The target was the response regulator receiver domain protein CheY from Rhodospirillum rubrum.

Target sequence: MTDTVNDQQSDLVLIVGENPITREVLSRWLSADGWMVIATDSGPKALTQAAERRPGVMLVDLDQPEAEGDETFARLRQIPAYAPRLLALLSHAPPARRQALRQVGVLGVFVKPIDLKSVSAFLGAPDGQESCR

Starting binder sequence: HNVEANIKQLRRMIRWFKKNGPDDPEAKDILKLLRQLLKKYRKLAKNGDGFEDRRERRRRRRRRRRERDD

Predicted complex (target, then binder):
Amino acid sequence: MTDTVNDQQSDLVLIVGENPITREVLSRWLSADGWMVIATDSGPKALTQAAERRPGVMLVDLDQPEAEGDETFARLRQIPAYAPRLLALLSHAPPARRQALRQVGVLGVFVKPIDLKSVSAFLGAPDGQESCR
Amino acid sequence: HNVEANIKQLRRMIRWFKKNGPDDPEAKDILKLLRQLLKKYRKLAKNGDGFEDRRERRRRRRRRRRERDD
């Protein structure tokens, strides 16, 4: 049985967001947990990195603009044989917004100021990625 | 200016980490990073104002010299 996620880098996180503080803080935190981390400030660059590096996790900051975030998630799903764990970061996440994000495949929604321990707990350890296989 | 927004965000995050990140070494490292970032962005806000002021003073001096040469 060929698992479509076997060629993803399960210990690599791509952080996407225009806010340099969010990128630097999450990069430092997740690197200290043992994750490999790359970061970019644009959706188009994120799609290029996703296609080239196939990170197993993507953290996308959706504060501005919301429509570009939705488009980025839709285009990620068009990458062949690629199924990263998608997390979203927002300043406000009312229930309707959370439901809409779940419908496009976002597995976790985190409200700013980010509780970094909650992000780590959600992700688990990098080498503890599921992994039966 | 995105710099002022970054300073406000950093102050909120530092307050949050002081309250919620007490004994974890990783949380202490993040608090240190946040303070370093706050210092960086406060310098950028000050240098941007000072840089423009020095550049504008040089332009004013050059204009005054040319007028006196008339």
């Amino acid at each position: 049985m060929t698992d479509t996620v076997n060629d993803q880098q399960s210990d690599l996180v791509l952080i996407v967001g225009e806010n340099p503080i969010t990128r630097e803080v999450l990069s430092r935190w997740l690197s200290a947990d043992g994750w490999m981390v790359i970061a970019t400030d644009s959706g188009p660059k994120a799609l290029t990195q996703a296609a080239e590096r196939r990170p197993g996790v993507m953290l996308v900051d959706l504060d501005q603009p919301e429509a570009e975030g939705d488009e980025t998630f839709a285009r990620l799903r068009q990458i062949p044989a690629y199924a990263p764990r998608l997390l979203a970061l927002l300043s406000h996440a009312p229930p309707a917004r959370r439901q809409a994000l779940r419908q496009v495949g976002v597995l976790g929604v985190f409200v700013k100021p980010i509780d970094l321990k909650s992000v780590s707990a959600f992700l688990g350890a990098p080498d503890g990625q599921e992994s039966c296989r | 200016h995105n710099v002022e927004a970054n300073i406000k965000q950093l102050r909120r995050m530092i307050r949050w980490f002081k309250k919620n990140g007490p004994d974890d070494p990783e949380a202490k490292d993040i608090l240190k990073l946040l303070r370093q970032l706050l210092k960086k962005y406060r310098k950028l806000a000050k240098n941007g104002d000072g840089f423009e002021d020095r550049r504008e003073r040089r332009r004013r001096r050059r204009r005054r010299r040319r007028e006196r040469d008339d």

All structures and changes in binding were predicted computationally, and none was checked by measurement.

## Round 1: Leu34Tyr

The Leu34Tyr variant was predicted to bind more weakly than the starting design, which remained the baseline. Leu34, in the binder's second helix, had only grazed the target's Val25. The variant could not be placed on the target with confidence, so any explanation was tentative, though the larger, more polar ring may have fitted poorly.

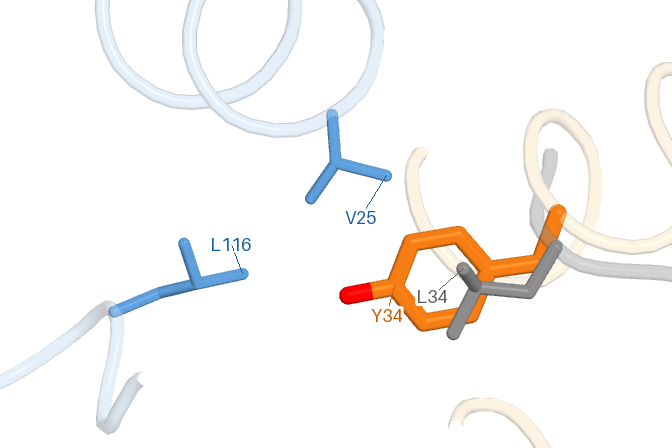
Leu34Tyr near the target's Val25 and Leu116, with the old side chain gray, the new one orange and target residues blue. Only one of the repeated predictions is pictured each time, with dashes for its possible hydrogen bonds; the text follows the consensus of the predictions, so the two can differ.

## Round 2: Leu10Ala

The binder was altered by Leu10Ala, and its modelled grip tightened greatly. Both side chains at this first-helix position touched the target's Ile21. Elsewhere, the binder's Asn6 reached target Pro20, its Pro22 met Lys117, and its Asp29 formed a salt bridge with Arg28. The smaller side chain may have let the helices settle more comfortably around Ile21. This variant became the baseline.

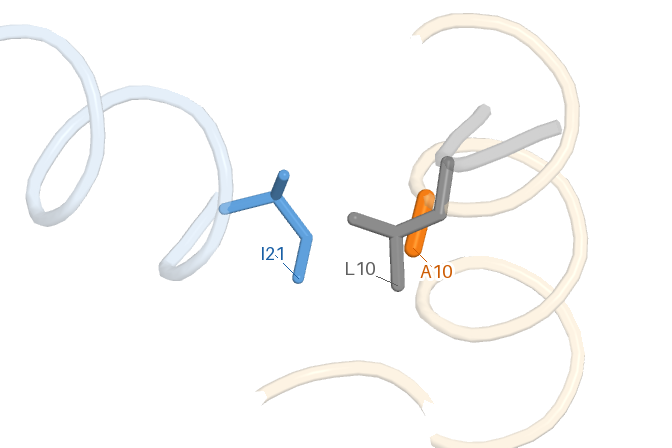
Leu10Ala beside the target's Ile21.

## Round 3: Leu33Ile

Leu33Ile was expected to weaken binding sharply and was dropped. In the second helix, Leu33 lay against the target's Val25 and Arg28, whereas isoleucine kept only Arg28. The binder's Ile30 also lost Arg28, and its Pro22 lost Lys117. Isoleucine is as hydrophobic as leucine but branches closer to the backbone, so shape was the likely problem.

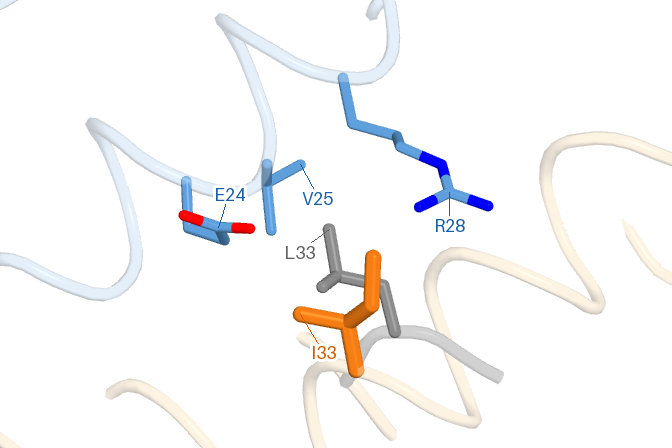
Leu33Ile with the target's Glu24, Val25 and Arg28.

## Round 4: Glu26Ala/Leu37Ile

With Glu26Ala/Leu37Ile, predicted binding appeared much diminished, and the baseline stood. Both second-helix positions kept their target partners, Trp29 for position 26 and Ile21 and Glu24 for position 37. The contacts therefore did not explain the loss, and neither mutation could be singled out.

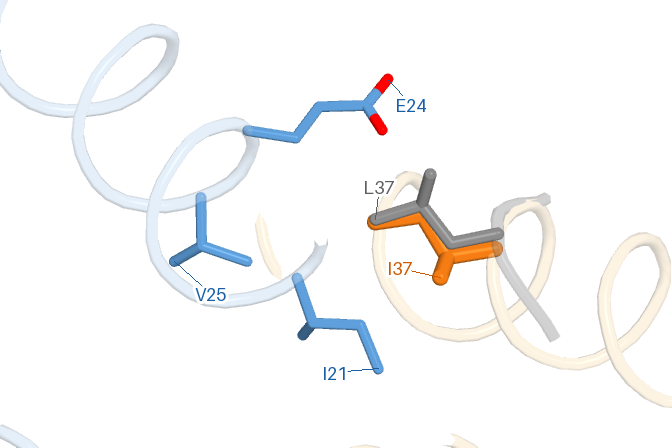
Leu37Ile with the target's Ile21, Glu24 and Val25.

## Round 5: Ile30Thr/Tyr41His

The Ile30Thr/Tyr41His variant was predicted to bind far more weakly than the baseline and was discarded. Along the second helix, Ile30 had nestled among the target's Val25, Arg28, Trp29 and Leu116, while Tyr41 covered Pro20 and Ile21. The variant yielded no reliable model of the complex. Both replacements were smaller and more polar, which plausibly suited these largely nonpolar sites badly, but their effects were not separated.

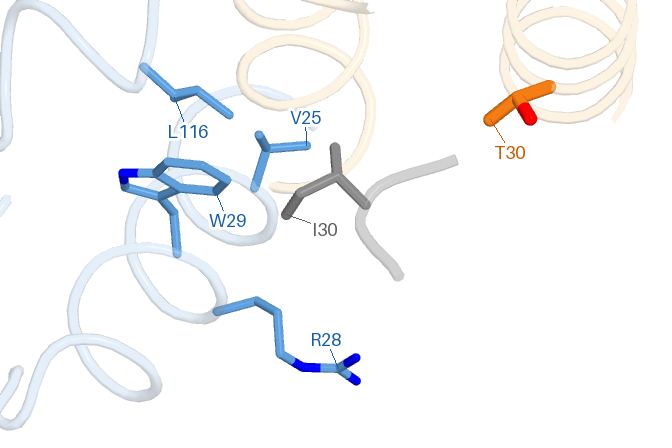
Ile30Thr, laid onto the earlier design's pose, with the target's Val25, Arg28, Trp29 and Leu116.

## Round 6: Phe17Tyr

Phe17Tyr loosened the binder's computed hold and was not kept. Like phenylalanine, tyrosine rested against the target's Leu116 from the first helix, and it added hydrogen bonds to the backbone of Ile114 and Leu116. However, the binder's Met13 lost its contact with target Val25. The new bonds may not have repaid that lost packing and the cost of taking a hydroxyl out of water.

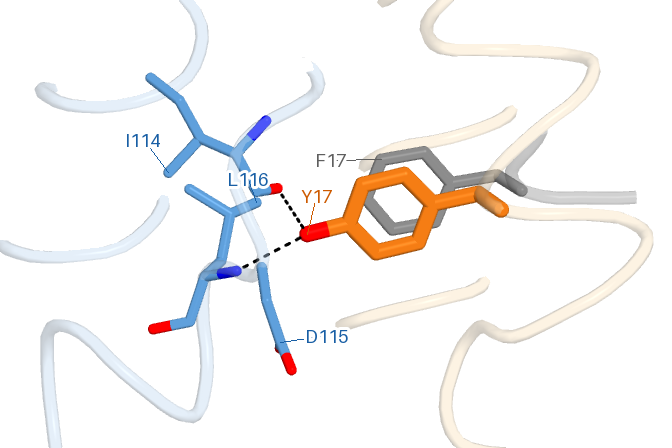
Phe17Tyr beside the target's Ile114, Asp115 and Leu116.

## Round 7: His1Ser/Ala27Leu

His1Ser/Ala27Leu was expected to improve binding, and both mutations entered the baseline. Neither residue at the binder's N-terminus engaged the target consistently. In the second helix, Ala27 had only brushed the target's Trp29, while leucine lay firmly against it. The binder's Glu26 also gained a salt bridge with target Lys117 as Pro22 lost touch with that lysine. Better coverage of the tryptophan was a plausible cause, although the pair was not split.

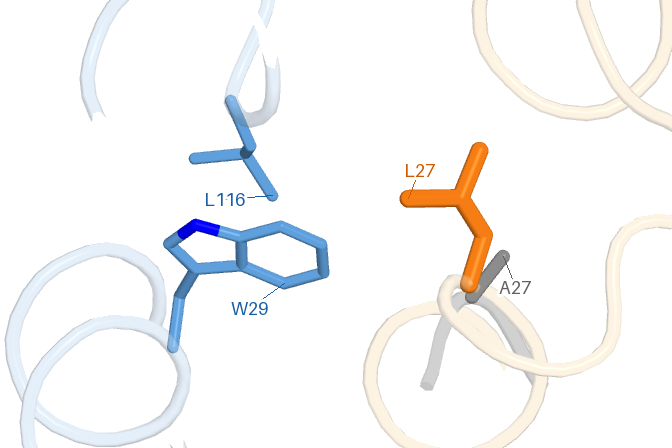
Ala27Leu near the target's Trp29 and Leu116.

## Round 8: Leu37Ala

In the presence of Leu37Ala, modelled binding appeared greatly reduced, so leucine stayed. It had reached from the second helix to the target's Ile21 and Glu24, and with alanine the binder's placement became uncertain. A methyl group was probably too short to fill that space.

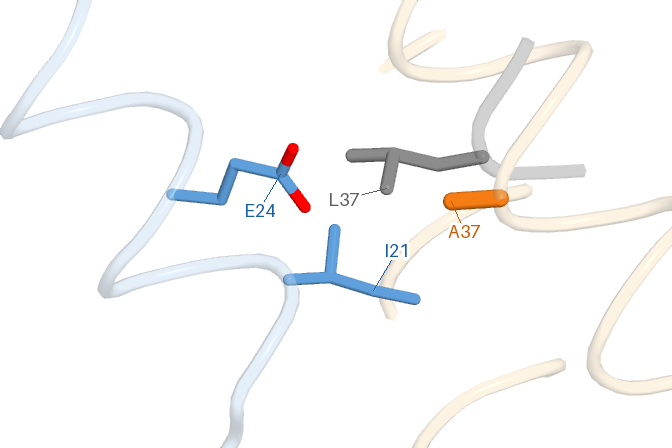
Leu37Ala with the target's Ile21 and Glu24.

## Round 9: Leu33Phe

The Leu33Phe variant was predicted to bind much more weakly than the baseline and was set aside. The ring kept the target's Arg28 but traded Val25 for Glu24. The binder's Phe17 picked up Val25, and its Pro22 met Trp29 and Lys117. Meanwhile, binder Asn6 and Ala10 lost target Pro20 and Ile21, respectively, and the salt bridge from binder Glu26 to Lys117 broke. Such scattered changes suggested that the ring had shifted the whole binder.

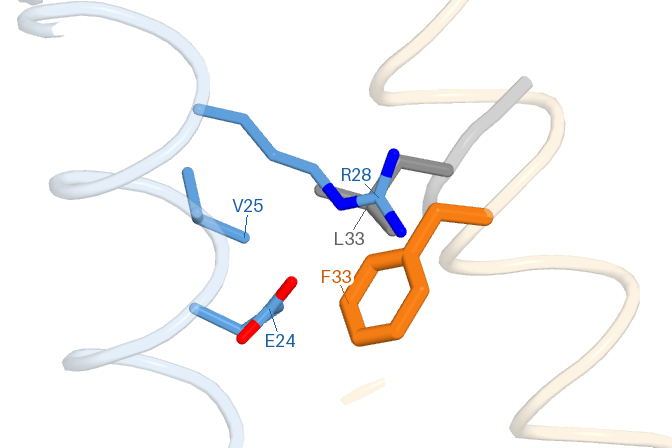
Leu33Phe with the target's Glu24, Val25 and Arg28.

## Round 10: Gln9Thr

Gln9Thr tightened the binder's predicted grip and joined the baseline. In the preceding baseline, this first-helix glutamine touched only the target's Ile21. Threonine kept that contact, sat against Asn19 and hydrogen-bonded to it, restoring a link that Gln9 had made in the starting design. A short side chain bearing both a hydroxyl and a methyl seemed well matched to neighbouring polar and nonpolar partners.

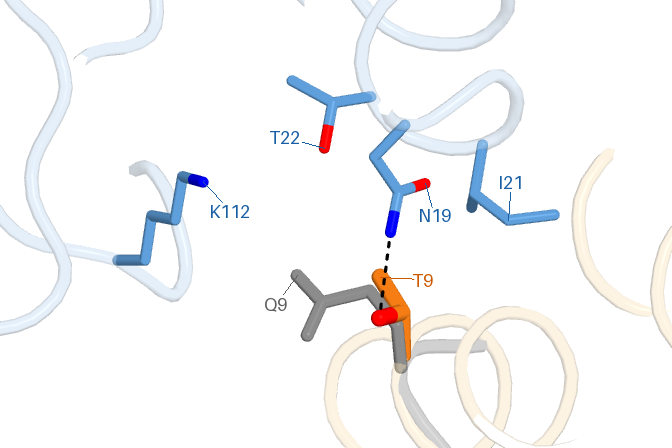
Gln9Thr among the target's Asn19, Ile21, Thr22 and Lys112.

## Round 11: Asp29Ala/Ile30Leu

Asp29Ala/Ile30Leu was expected to weaken binding and was not adopted. In the second helix, alanine gave up Asp29's salt bridge to the target's Arg28, while Leu30 kept Val25, Arg28 and Trp29 but no longer reached Leu116. The binder's Leu33 gained target Glu24, and its Ala10 lost Ile21. Either the missing charge pair or the altered packing could have been responsible.

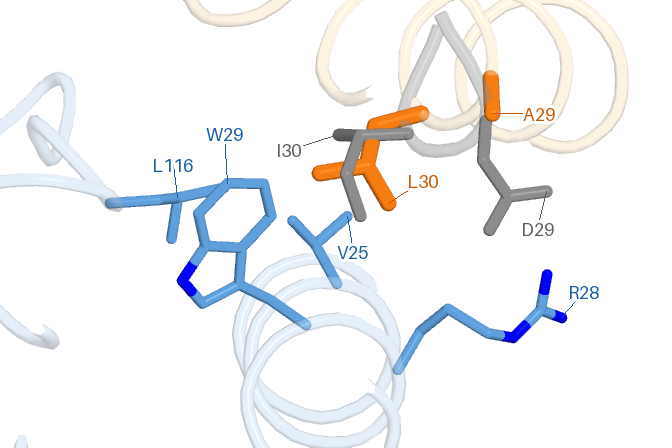
Asp29Ala/Ile30Leu with the target's Val25, Arg28, Trp29 and Leu116.

## Round 12: Arg68Ala

With Arg68Ala, computed binding appeared essentially unaffected, and the baseline was retained. Position 68, in the third helix, had no lasting contact with the target as either residue, which probably explained the indifference.

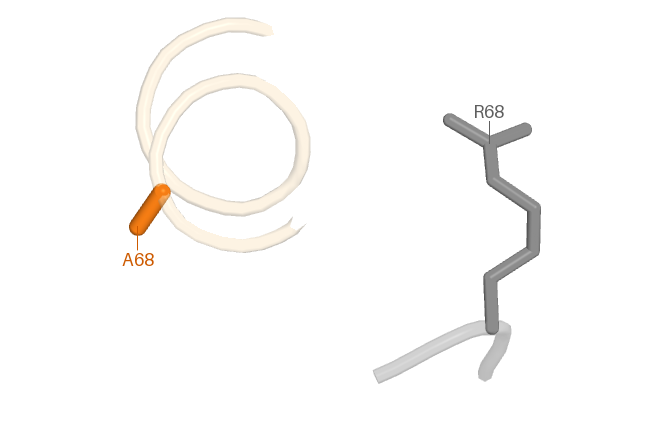
Arg68Ala, with the old binder laid onto the new pose and no target residue near enough to draw.

## Round 13: Leu37Phe

The Leu37Phe variant was predicted to bind less well than the baseline and was dropped. Phenylalanine kept leucine's target partners, Ile21 and Glu24, and the binder's Leu33 also reached Glu24. However, binder Ala10 came away from Ile21, and binder Asp29 lost its salt bridge to Arg28. Given the alanine result, this site seemed to need bulk of roughly leucine's size.

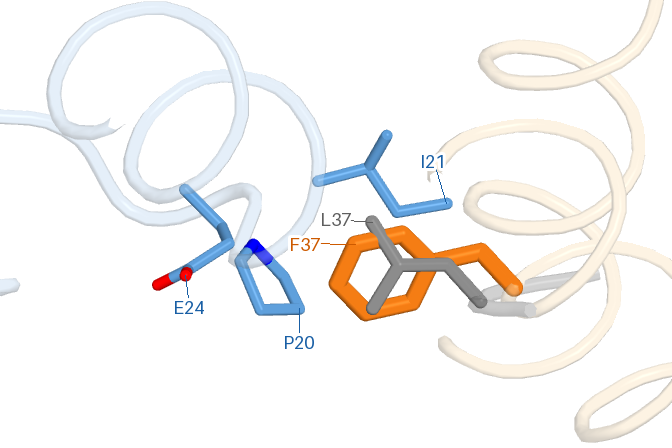
Leu37Phe with the target's Pro20, Ile21 and Glu24.

## Round 14: Met13Leu/Trp16Tyr

Met13Leu/Trp16Tyr left the modelled grip about as it was and was not carried forward. In the first helix, Met13 had touched the target's Val25, whereas leucine merely skimmed Ile21, Pro113 and Ile114. Tyr16 kept tryptophan's contact with target Pro113 but not with Asp115. The lost contacts may have mattered little, or the mutations may have offset each other.

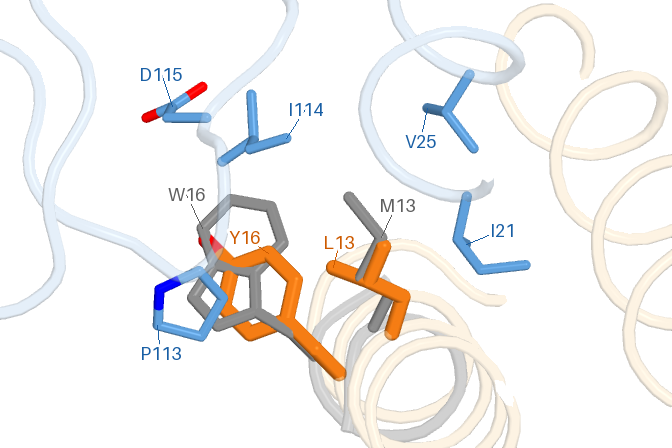
Met13Leu/Trp16Tyr with the target's Ile21, Val25, Pro113, Ile114 and Asp115.

## Round 15: Phe17Tyr/Glu26Lys

Phe17Tyr/Glu26Lys was expected to leave binding roughly unchanged, so the baseline stayed. Tyr17 kept the target's Leu116 and hydrogen-bonded to the Ile114 backbone. Lys26 touched target Trp29, as glutamate had, and formed a salt bridge with Asp33, while the binder's loop residue Asp24 gained contact with Lys117. The new charge pair was chemically favorable, but the combination brought no net benefit.

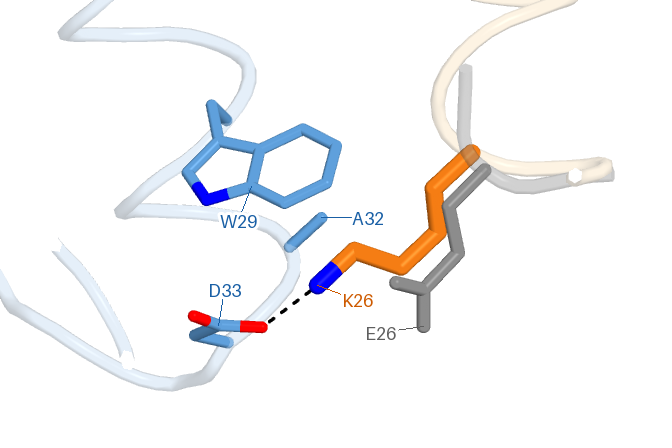
Glu26Lys near the target's Trp29, Ala32 and Asp33.

## Round 16: Phe17Trp/Leu33Tyr

In the presence of Phe17Trp/Leu33Tyr, predicted binding fell steeply, and neither mutation was kept. Trp17 retained the target's Leu116, added Val25 and hydrogen-bonded to the Ile114 backbone. Tyr33 kept target Arg28 and both touched and hydrogen-bonded to Glu24, but lost Val25. The binder's Ala10 also lost Ile21. The enlarged side chains may together have crowded the interface.

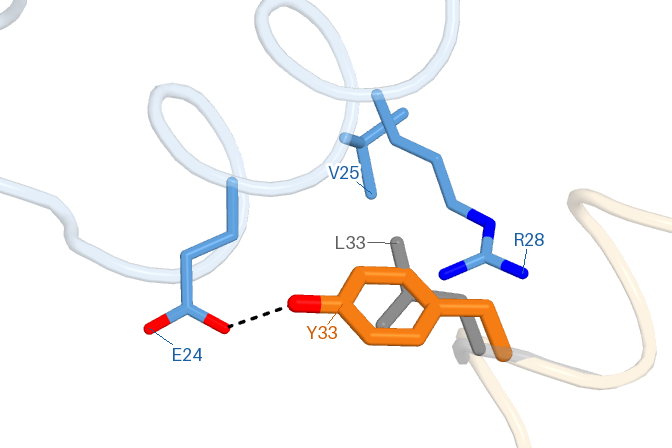
Leu33Tyr from the double mutant, with the target's Glu24, Val25 and Arg28.

## Round 17: Phe17Tyr/Lys32Arg

The Phe17Tyr/Lys32Arg variant was predicted to bind on par with the baseline, which was retained. Tyr17 again lay against the target's Leu116 and bonded to the Ile114 backbone. Position 32, in the second helix, made no persistent target contact as lysine or arginine. Unlike in round 6, the binder's Met13 did not lose Val25, perhaps explaining why tyrosine was tolerated here, though it again brought no evident gain.

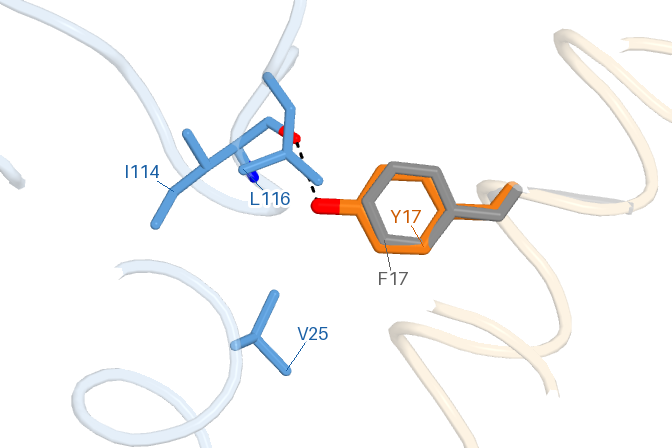
Phe17Tyr with the target's Val25, Ile114 and Leu116.

## Round 18: Leu33Tyr

Leu33Tyr alone loosened the computed grip and was discarded. Tyrosine kept leucine's contacts with the target's Val25 and Arg28 and added packing and a hydrogen bond with Glu24, so the contacts did not explain the decline. It was milder than in round 16, suggesting that Trp17 had added to that loss. Every position 33 variant that lost Val25 had fared worse than this one.

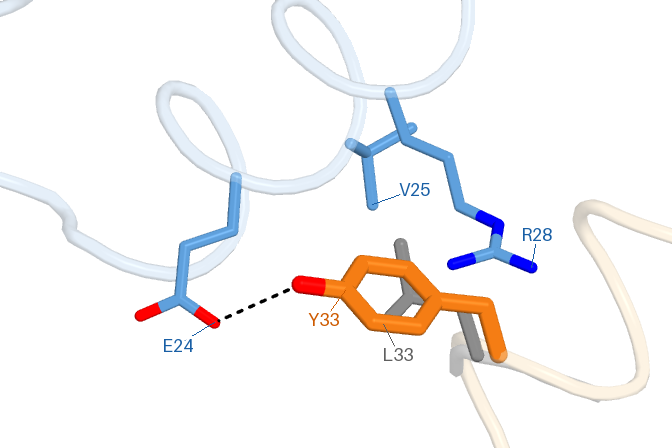
Leu33Tyr alone, with the target's Glu24, Val25 and Arg28.

## Round 19: Leu27Asn

Leu27Asn was expected to leave binding about the same, and leucine was kept. Asparagine only lightly touched the target's Trp29 and Lys117, giving up leucine's firmer contact with the tryptophan. This cast doubt on hydrophobic coverage of Trp29 as the whole explanation for round 7.

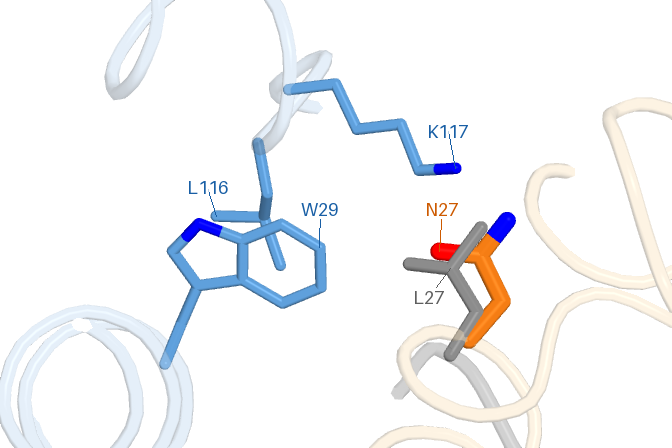
Leu27Asn near the target's Trp29, Leu116 and Lys117.

## Final design

The best design came from round 10 and carried His1Ser/Gln9Thr/Leu10Ala/Ala27Leu. It was predicted to bind far better than the starting design, with a confidently modelled interface.

Final sequence: SNVEANIKTARRMIRWFKKNGPDDPELKDILKLLRQLLKKYRKLAKNGDGFEDRRERRRRRRRRRRERDD

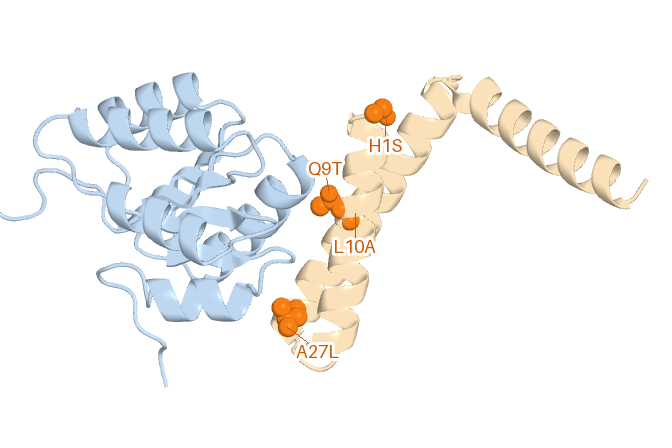
The whole final complex, with the target pale blue, the binder pale orange and side chains that differ from the start shown as orange spheres.

## What the predictions favored

The predictions favored close-fitting hydrophobic side chains from the binder's second helix: Ile30 among the target's Val25, Arg28, Trp29 and Leu116, Leu33 against Val25 and Arg28, and Leu37 against Ile21 and Glu24. Every variant altering these positions lost predicted affinity, although position 30 was never changed alone. Binder Leu34 by Val25 and Tyr41 by Ile21 were also best left in place, the latter on the evidence of a double mutant.

In the first helix, the models preferred a small Ala10 against the target's Ile21 and a short, polar Thr9 bonding to Asn19. Phe17 sufficed against target Leu116. Salt bridges from binder Asp24 to target Lys117 and binder Asp29 to target Arg28 accompanied this core, though neither was tested alone. Binder positions 13, 16, 26, 27, 32 and 68 appeared more tolerant, some only within paired mutations.

The changes to avoid were aromatic rings at binder positions 33, 34 and 37, isoleucine at 33, and alanine at 37. Enlarging residues 17 or 33 to win a hydrogen bond never improved predicted binding, suggesting that fit mattered more to this surface than extra polar contacts.